The target is the gliding motility lipoprotein GldD from Polaribacter sp. SA4-12.

Target sequence: MIFSCASINQNSIKKDGAFEKLDSLKKTKRIINYSVKIDGKNWLSHNKITPEFGALYYYIKVAGDSVPSNYSTVSINIHSNRVNKGWQKPISIEDYLERFVKLKGKYKDFKNNIIDIKHTRYGKSYLVKFKDIRTYNYTNASFLFFYKNYGYAIEYSALDNYYDVFLSEVEKIVQSFKVEEK

Starting minibinder sequence: PTDDEREFALEMLLNEILVDYLKPKHHGIFTKADLKRLAQEDADWYNKNYGLDVDADAVIKAFE

Predicted starting complex, target first:
Amino acid sequence: MIFSCASINQNSIKKDGAFEKLDSLKKTKRIINYSVKIDGKNWLSHNKITPEFGALYYYIKVAGDSVPSNYSTVSINIHSNRVNKGWQKPISIEDYLERFVKLKGKYKDFKNNIIDIKHTRYGKSYLVKFKDIRTYNYTNASFLFFYKNYGYAIEYSALDNYYDVFLSEVEKIVQSFKVEEK
Amino acid sequence: PTDDEREFALEMLLNEILVDYLKPKHHGIFTKADLKRLAQEDADWYNKNYGLDVDADAVIKAFE
Repeated sequence: MIFSCASINQNSIKKDGAFEKLDSLKKTKRIINYSVKIDGKNWLSHNKITPEFGALYYYIKVAGDSVPSNYSTVSINIHSNRVNKGWQKPISIEDYLERFVKLKGKYKDFKNNIIDIKHTRYGKSYLVKFKDIRTYNYTNASFLFFYKNYGYAIEYSALDNYYDVFLSEVEKIVQSFKVEEK
Repeated sequence: PTDDEREFALEMLLNEILVDYLKPKHHGIFTKADLKRLAQEDADWYNKNYGLDVDADAVIKAFE
């Protein structure tokens, strides 16, 4: 691979670079297919989102939850990212965790609470808990897995007083996660 | 941040903007105005902390 085009200086990732990256993603249609076991009678979904961006979305809206109808009571967002480390050491889940947690710094009062967890298929994993109060009072739990140089995240977001109500079900959904080989 | 870290951040930001904004039938995520505001706030944060130059509105328009 000719690295000179990809190894550009710090000022080279600009609007044009983002547009080229977006256009490349649309053209490749290269998707890691993954699935969860989720009760379709309880959880609503929008299945029109293309897997090229590695995002699936499920939500529940509880009547009387004190937020507007266009805000979910709880939701699950599932996505993936390739983790690269150049020519250096083998890539690990700790590399993914570090990058993921740094991006959560966008939440002004982010206080990470990283908990070691275990996934039945993917082994050593992490739970990152944090608050998102940019709209309403949400508690988020991001379940992170790593498989074949991809980081996967199942991000549970819940209004504070509903977080515990659905947590056990969400944990079962998390354990059902698997990457589908094509 | 390294080039690899910037690439990861850019891809995450694009995913966040496109996934959240292009789900207009998500009854219960955000209003369209909220989505635009949060998308640009995220882009501003990524731009500042990772040296990116992303315009959230341009990304959305390019995908429409």

Every structure and every effect on binding described here is predicted by computation, and none has been measured.

The first variant, L10M/K25F, is much less likely to bind than the starting design, by the model. In that design, which serves as the template, binder L10 rests against target A18 and K21, while binder K25 sits near the like charge of target K48. Removing a repulsion might seem helpful, but the variant has no reliable pose, so the effects of the two first-helix mutations cannot be traced.

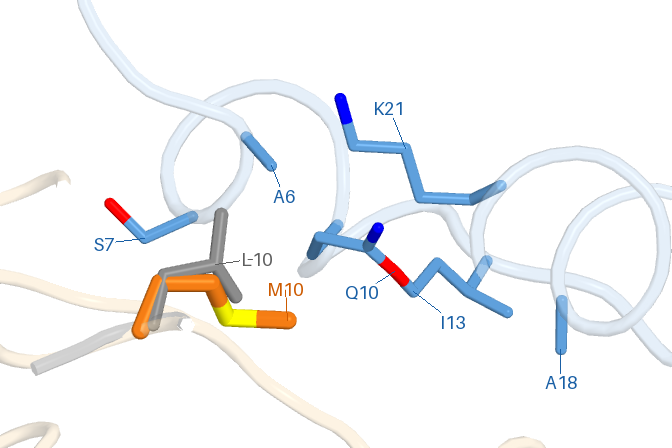
L10M near target A18 and K21, with the old side chain in gray, the new one in orange and target residues in blue. Only one of the repeated predictions is pictured each time, with dashes for its possible hydrogen bonds; a bond that most other predictions lack is treated as absent in the text.

With F8L/H26N, computed binding drops sharply. In the template's first helix, F8 nestles among target N81, Y96, R99 and L103, and H26 lies against target H46. Both mutations trade a ring for a smaller side chain that may fill its site less well. The model cannot settle on a placement, and the template stays.

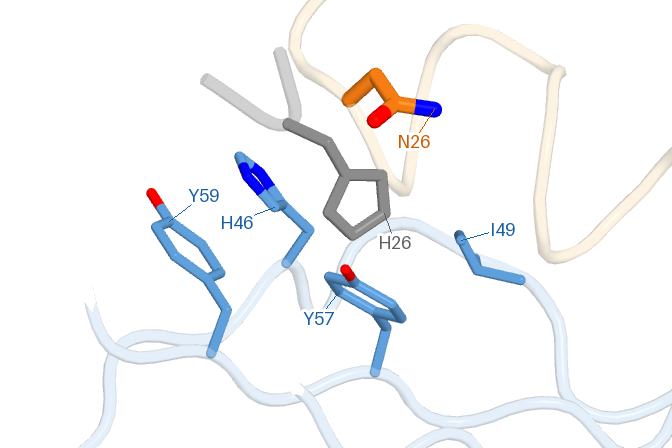
H26N, laid onto the template's pose, near target H46, I49, Y57 and Y59.

E16N/F63M lowers computed binding. Binder E16, in the first helix, forms a salt bridge with target K106, which the shorter, neutral asparagine only grazes. In the third helix, F63 spans target L22, K26 and F53, whereas methionine keeps only F53. A few contacts appear elsewhere, but they apparently do not make up for the lost charge pair and aromatic surface.

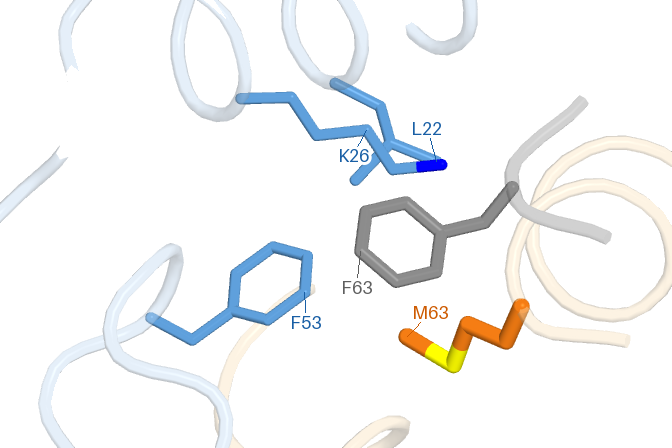
F63M beside target L22, K26 and F53.

For E16S/R37K/V54R, the model finds binding far less likely. Serine cannot maintain binder E16's salt bridge to target K106. The other two positions are marginal in the template: R37, in the second helix, brushes target R134 and T135, and V54, in a loop, brushes target A18. Added positive charge may be unwelcome on this lysine-rich target, although without a dependable pose that remains a guess.

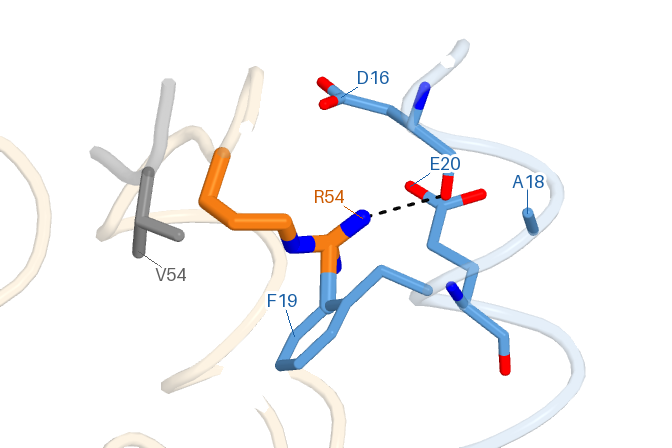
V54R near target D16, A18, F19 and E20.

Computed binding goes down with D4E/V54T. Near the start of the first helix, D4 touches target N84 and hydrogen-bonds to the backbone of target G86, while the longer glutamate lies against target W87 instead. Binder T54 makes fuller contact with target A18 than valine does. Other contacts are both gained and lost, so the missing backbone hydrogen bond is only one possible cause.

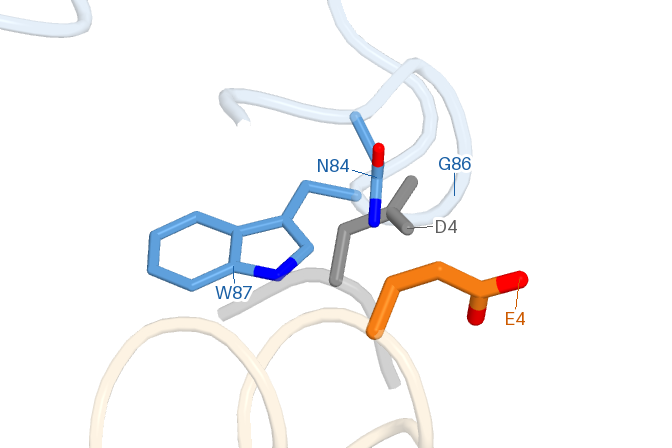
D4E, with the old binder laid onto the new pose, near target N84, G86 and W87.

The variant N15A/F63I is less likely to bind, by the model. Binder N15 and F63 both lean on target F53, from the first and third helices. Alanine hardly reaches it, and isoleucine has no lasting contact with the target. Both replacements at 63 cover less than phenylalanine, which suggests that this patch suits a broad ring, though neither is tested alone.

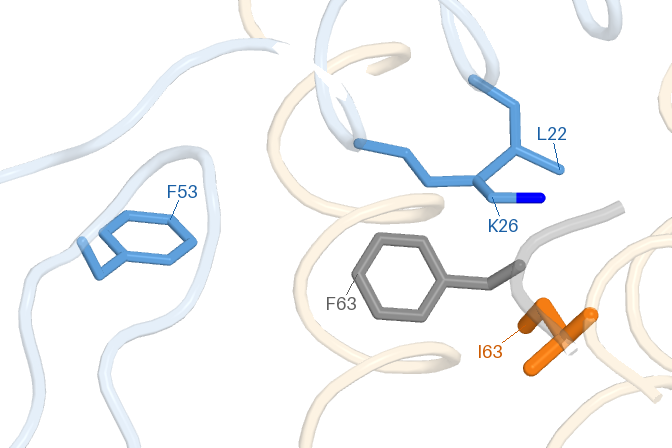
F63I with target L22, K26 and F53.

D3T/L18S brings a fall in computed binding. Binder position 3 stays clear of the target with either residue. At 18, in the first helix, serine still touches target F53, but a small polar group is probably a poorer partner for that ring than leucine. The salt bridge from binder E7 to target K21 also disappears. The starting design remains the template.

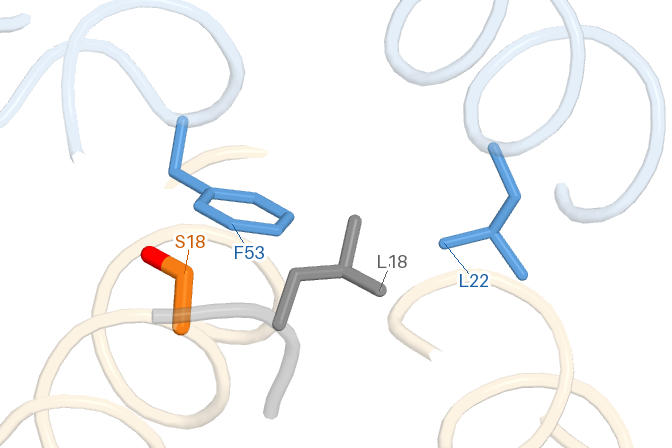
L18S next to target L22 and F53.

With E5F/E7Y, computed binding goes up. Both first-helix glutamates give up salt bridges, E5 with target K102 and E7 with target K21. In their place, F5 lies across target R99, K102 and L103, and Y7 against target K21 and K85. Lysine and arginine have long hydrocarbon stems that can support a ring, which may explain the gain. The pose also shifts, bringing binder F8 to target F100 and binder A9 to target L103. This variant becomes the template.

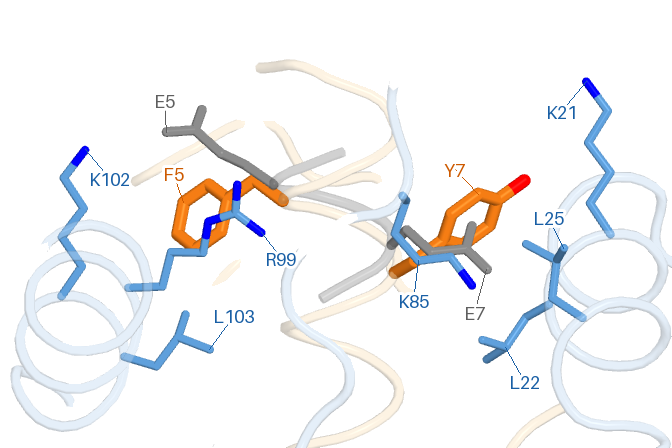
E5F and E7Y among target K21, K85, R99, K102 and L103.

F5E/H27N makes binding less likely in the model. Back at position 5, glutamate only skims target R99 and K102 and misses L103. In the loop after the first helix, N27 reaches target Y59, where histidine has no steady partner. The pose moves and binder F8 leaves target F100. The result is consistent with a useful ring at 5, though the second mutation prevents a clean test.

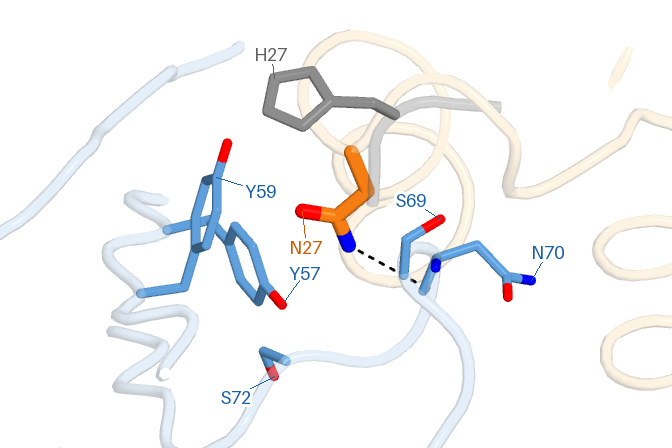
H27N, with the old binder laid onto the new pose, near target Y57, Y59 and S72.

Computed binding falls steeply for D4Q/E11R/A62M. In the current template, binder D4 touches target K85, and A62, in the third helix, grazes target F19. Binder E11, in the first helix, contacts target N81 and hydrogen-bonds to the backbone of target R82. Reversing its charge near several basic target residues could be costly, but the variant has no trustworthy pose in which to check this.

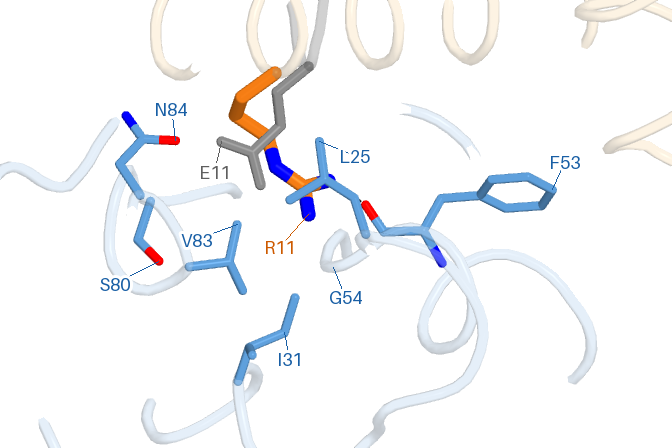
E11R near target L25, F53, S80 and V83.

Y7E/H27N/A58T is much more likely to bind, by the model. The mutated side chains do little to explain this: E7 gives up the tyrosine's contacts with target K21 and K85, N27 has no steady partner, and T58, in the third helix, touches target F19 just as alanine does. The binder settles differently, however, with new hydrogen bonds from its N15 to target N77 and its E16 to target Y107. All three mutations pass into the template, and the gain shows that the tyrosine at 7 is dispensable.

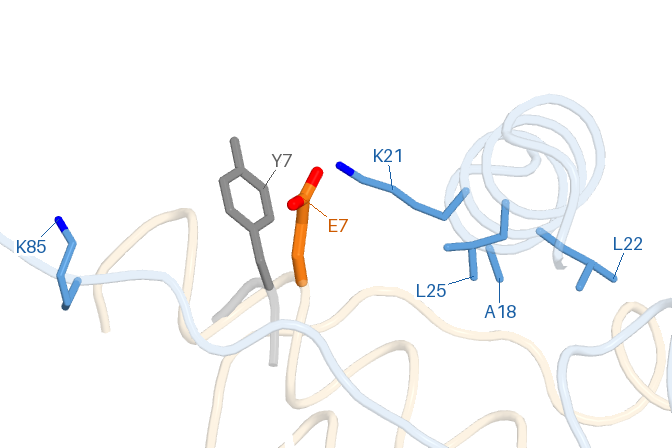
Y7E near target K21, L25 and K85.

A9P/K25S sends computed binding far down. In the template, binder A9 touches target L103, while binder K25 lies against target H46 and shares a backbone hydrogen bond with target N70. Proline lacks the amide hydrogen that a helix needs, so at position 9 it may distort the first helix. No reliable pose emerges, and a contribution from the serine cannot be excluded.

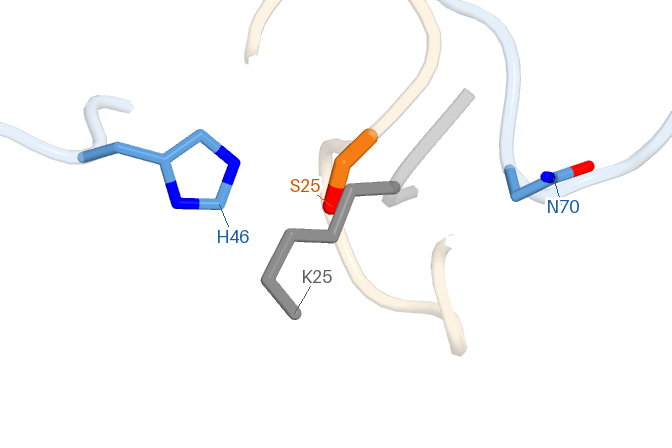
K25S beside target H46 and N70.

The model rates P24Y/T58A as more likely to bind. Binder P24, late in the first helix, touches target Y71 and makes a backbone hydrogen bond to target N70, yet the tyrosine has no lasting target contact. Position 58 stays against target F19. The benefit may therefore be indirect, perhaps through a change in backbone shape. As the pose shifts, binder H26 meets target H46 and binder R37 hydrogen-bonds to target T135, while some other polar links are lost. Both mutations are carried forward.

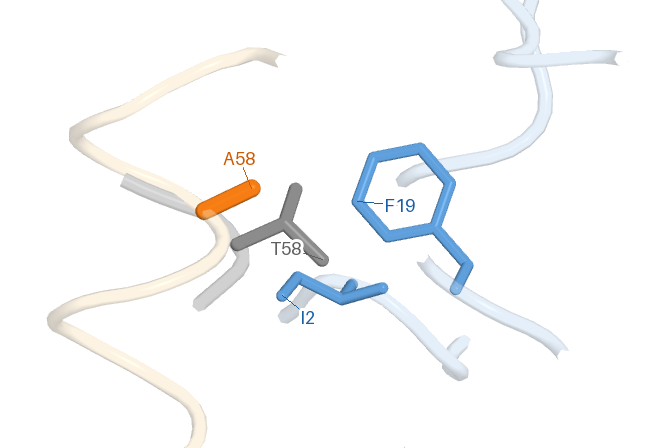
T58A with target I2 and F19.

I29T/Y50F leaves computed binding about the same. In the loop, threonine keeps isoleucine's contacts with target Y71 and S72 but exchanges target Y136 for S66. In the second helix, removing the hydroxyl of binder Y50 removes a hydrogen bond to the backbone of target K102, although the ring still lies against target L103. These changes are either tolerated or offset each other, and the template is kept.

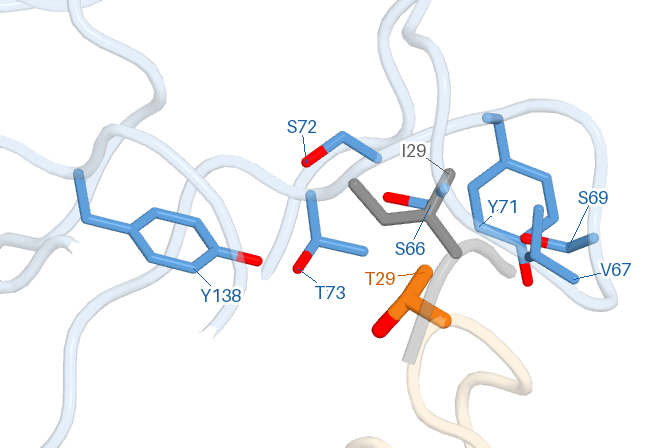
I29T among target S66, S69, Y71 and S72.

With E11T/D55E, binding becomes far less likely, according to the model. Binder E11 now forms a salt bridge with target K21 and a hydrogen bond with target N81. The short, neutral threonine merely touches N81. Binder E55, in a loop, gains a contact with target A18 that aspartate lacks. The pose shifts too, placing binder E16 near the like charge of target E155 and breaking binder R37's hydrogen bonds to target R134 and T135.

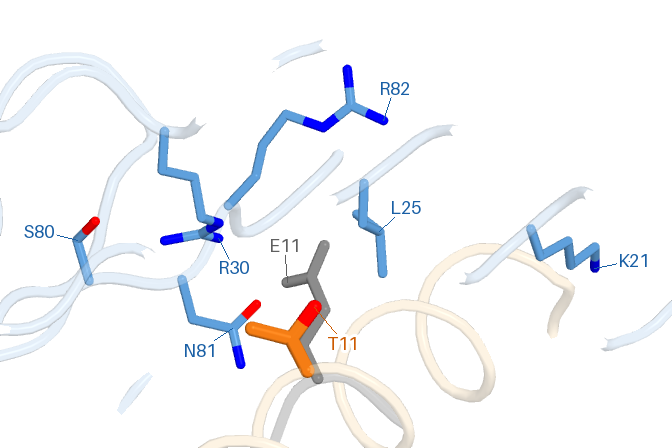
E11T near target K21, N81 and R82.

Computed binding goes down markedly with L22F/N27Q. Binder L22, in the first helix, fits against target H46, T50 and Y57, and phenylalanine swaps Y57 for I49. Binder N27, which in this template rests on target S72 and T73, becomes a glutamine that reaches target S69 and N70 instead. The larger side chains may push the binder out of position, since the pose changes and its R37 and L38 lose their hold on target R134.

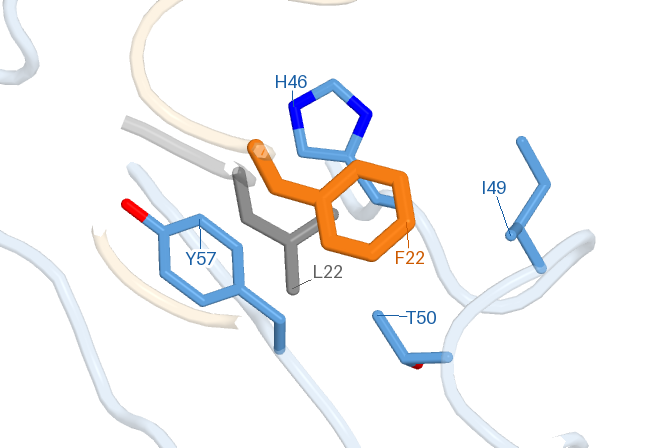
L22F among target H46, I49, T50 and Y57.

E11V/N27D is also predicted to be much less likely to bind. Valine at binder position 11 touches target L25, K29 and N81, but it cannot make the glutamate's salt bridge or side-chain hydrogen bond. Aspartate at 27 loses the contacts with target S72 and T73, and the pose moves. Arginine, threonine and valine at 11 all accompany large losses, which points to a need for the acidic side chain, although each comes with other mutations.

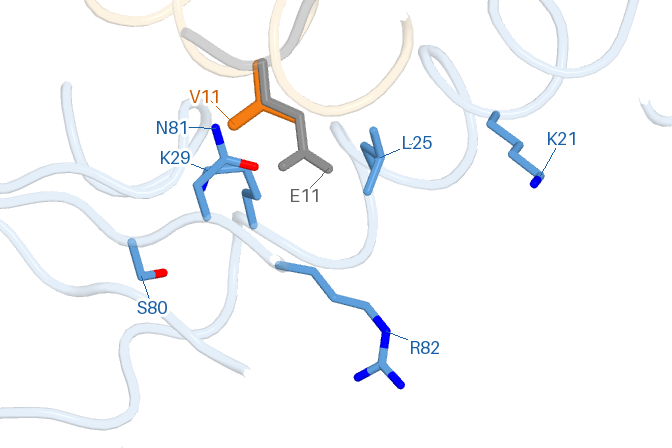
E11V near target K21, L25, K29 and N81.

For H26Q/D34Y/A62M, computed binding declines. Locally, each mutation adds contact: binder Q26 keeps target H46 and adds Y59 and S72, binder Y34 in the second helix hydrogen-bonds to the backbone of target R134, and binder M62 reaches target L22. However, binder R37 loses its hydrogen bonds to target R134 and T135, perhaps displaced by the tyrosine, and binder A58 leaves target F19. New contacts may simply be replacing better ones.

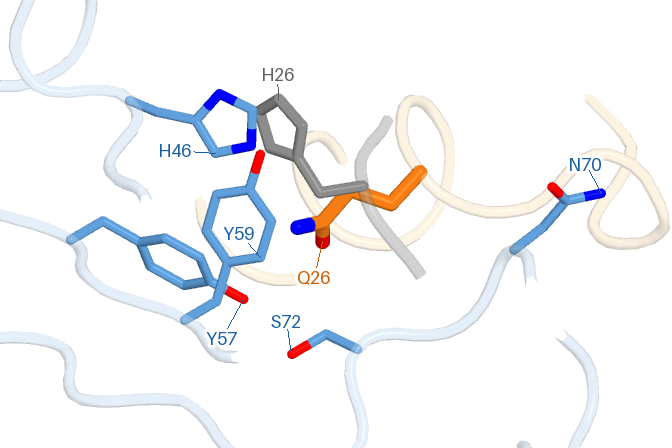
H26Q near target H46, Y59 and S72.

The best design overall is the template produced by P24Y/T58A. By the model, it is far more likely to bind than the starting design, and its interface is predicted with confidence. Because positions 7 and 58 return to their original residues, its net mutations are E5F/P24Y/H27N.

Final sequence: PTDDFREFALEMLLNEILVDYLKYKHNGIFTKADLKRLAQEDADWYNKNYGLDVDADAVIKAFE

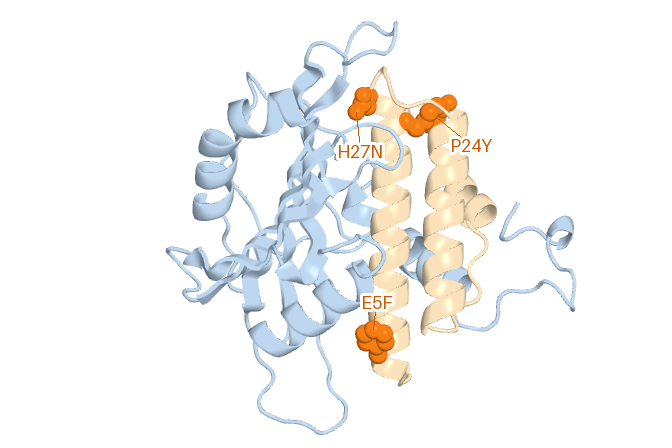
The final complex, with the target in pale blue, the binder in pale orange and the side chains that differ from the start as orange spheres.

For this target, the predictions favor a nonpolar, largely aromatic cluster around target L103, supplied by binder F5, F8, A9, M12, W45, Y46 and Y50. At position 5, a ring lying along target R99 and K102 appears preferable to an acid. A second patch, around target L22 and F53, seems to suit leucines at binder positions 14 and 18 and phenylalanine at 63.

They also favor acidic side chains at particular sites: binder E11 facing target K21, E16 facing target K104 and K106, and D42 facing target K106 and R134. Binder R37 looks worth preserving, since every variant that breaks its hydrogen bonding to target R134 or T135 loses computed binding. Around the end of the first helix, the preferred set is binder L22 and H26 against target H46, N27 against target S72 and T73, and Y24, whose role the contacts leave unexplained.

The predictions argue against proline at binder position 9, removing the charge at 11 or 16, shrinking the side chains at 8, 18 or 63, and adding bulk at 22 or 34. Since every variant combines mutations, these preferences are inferences, and each is best judged by what happens to the whole interface.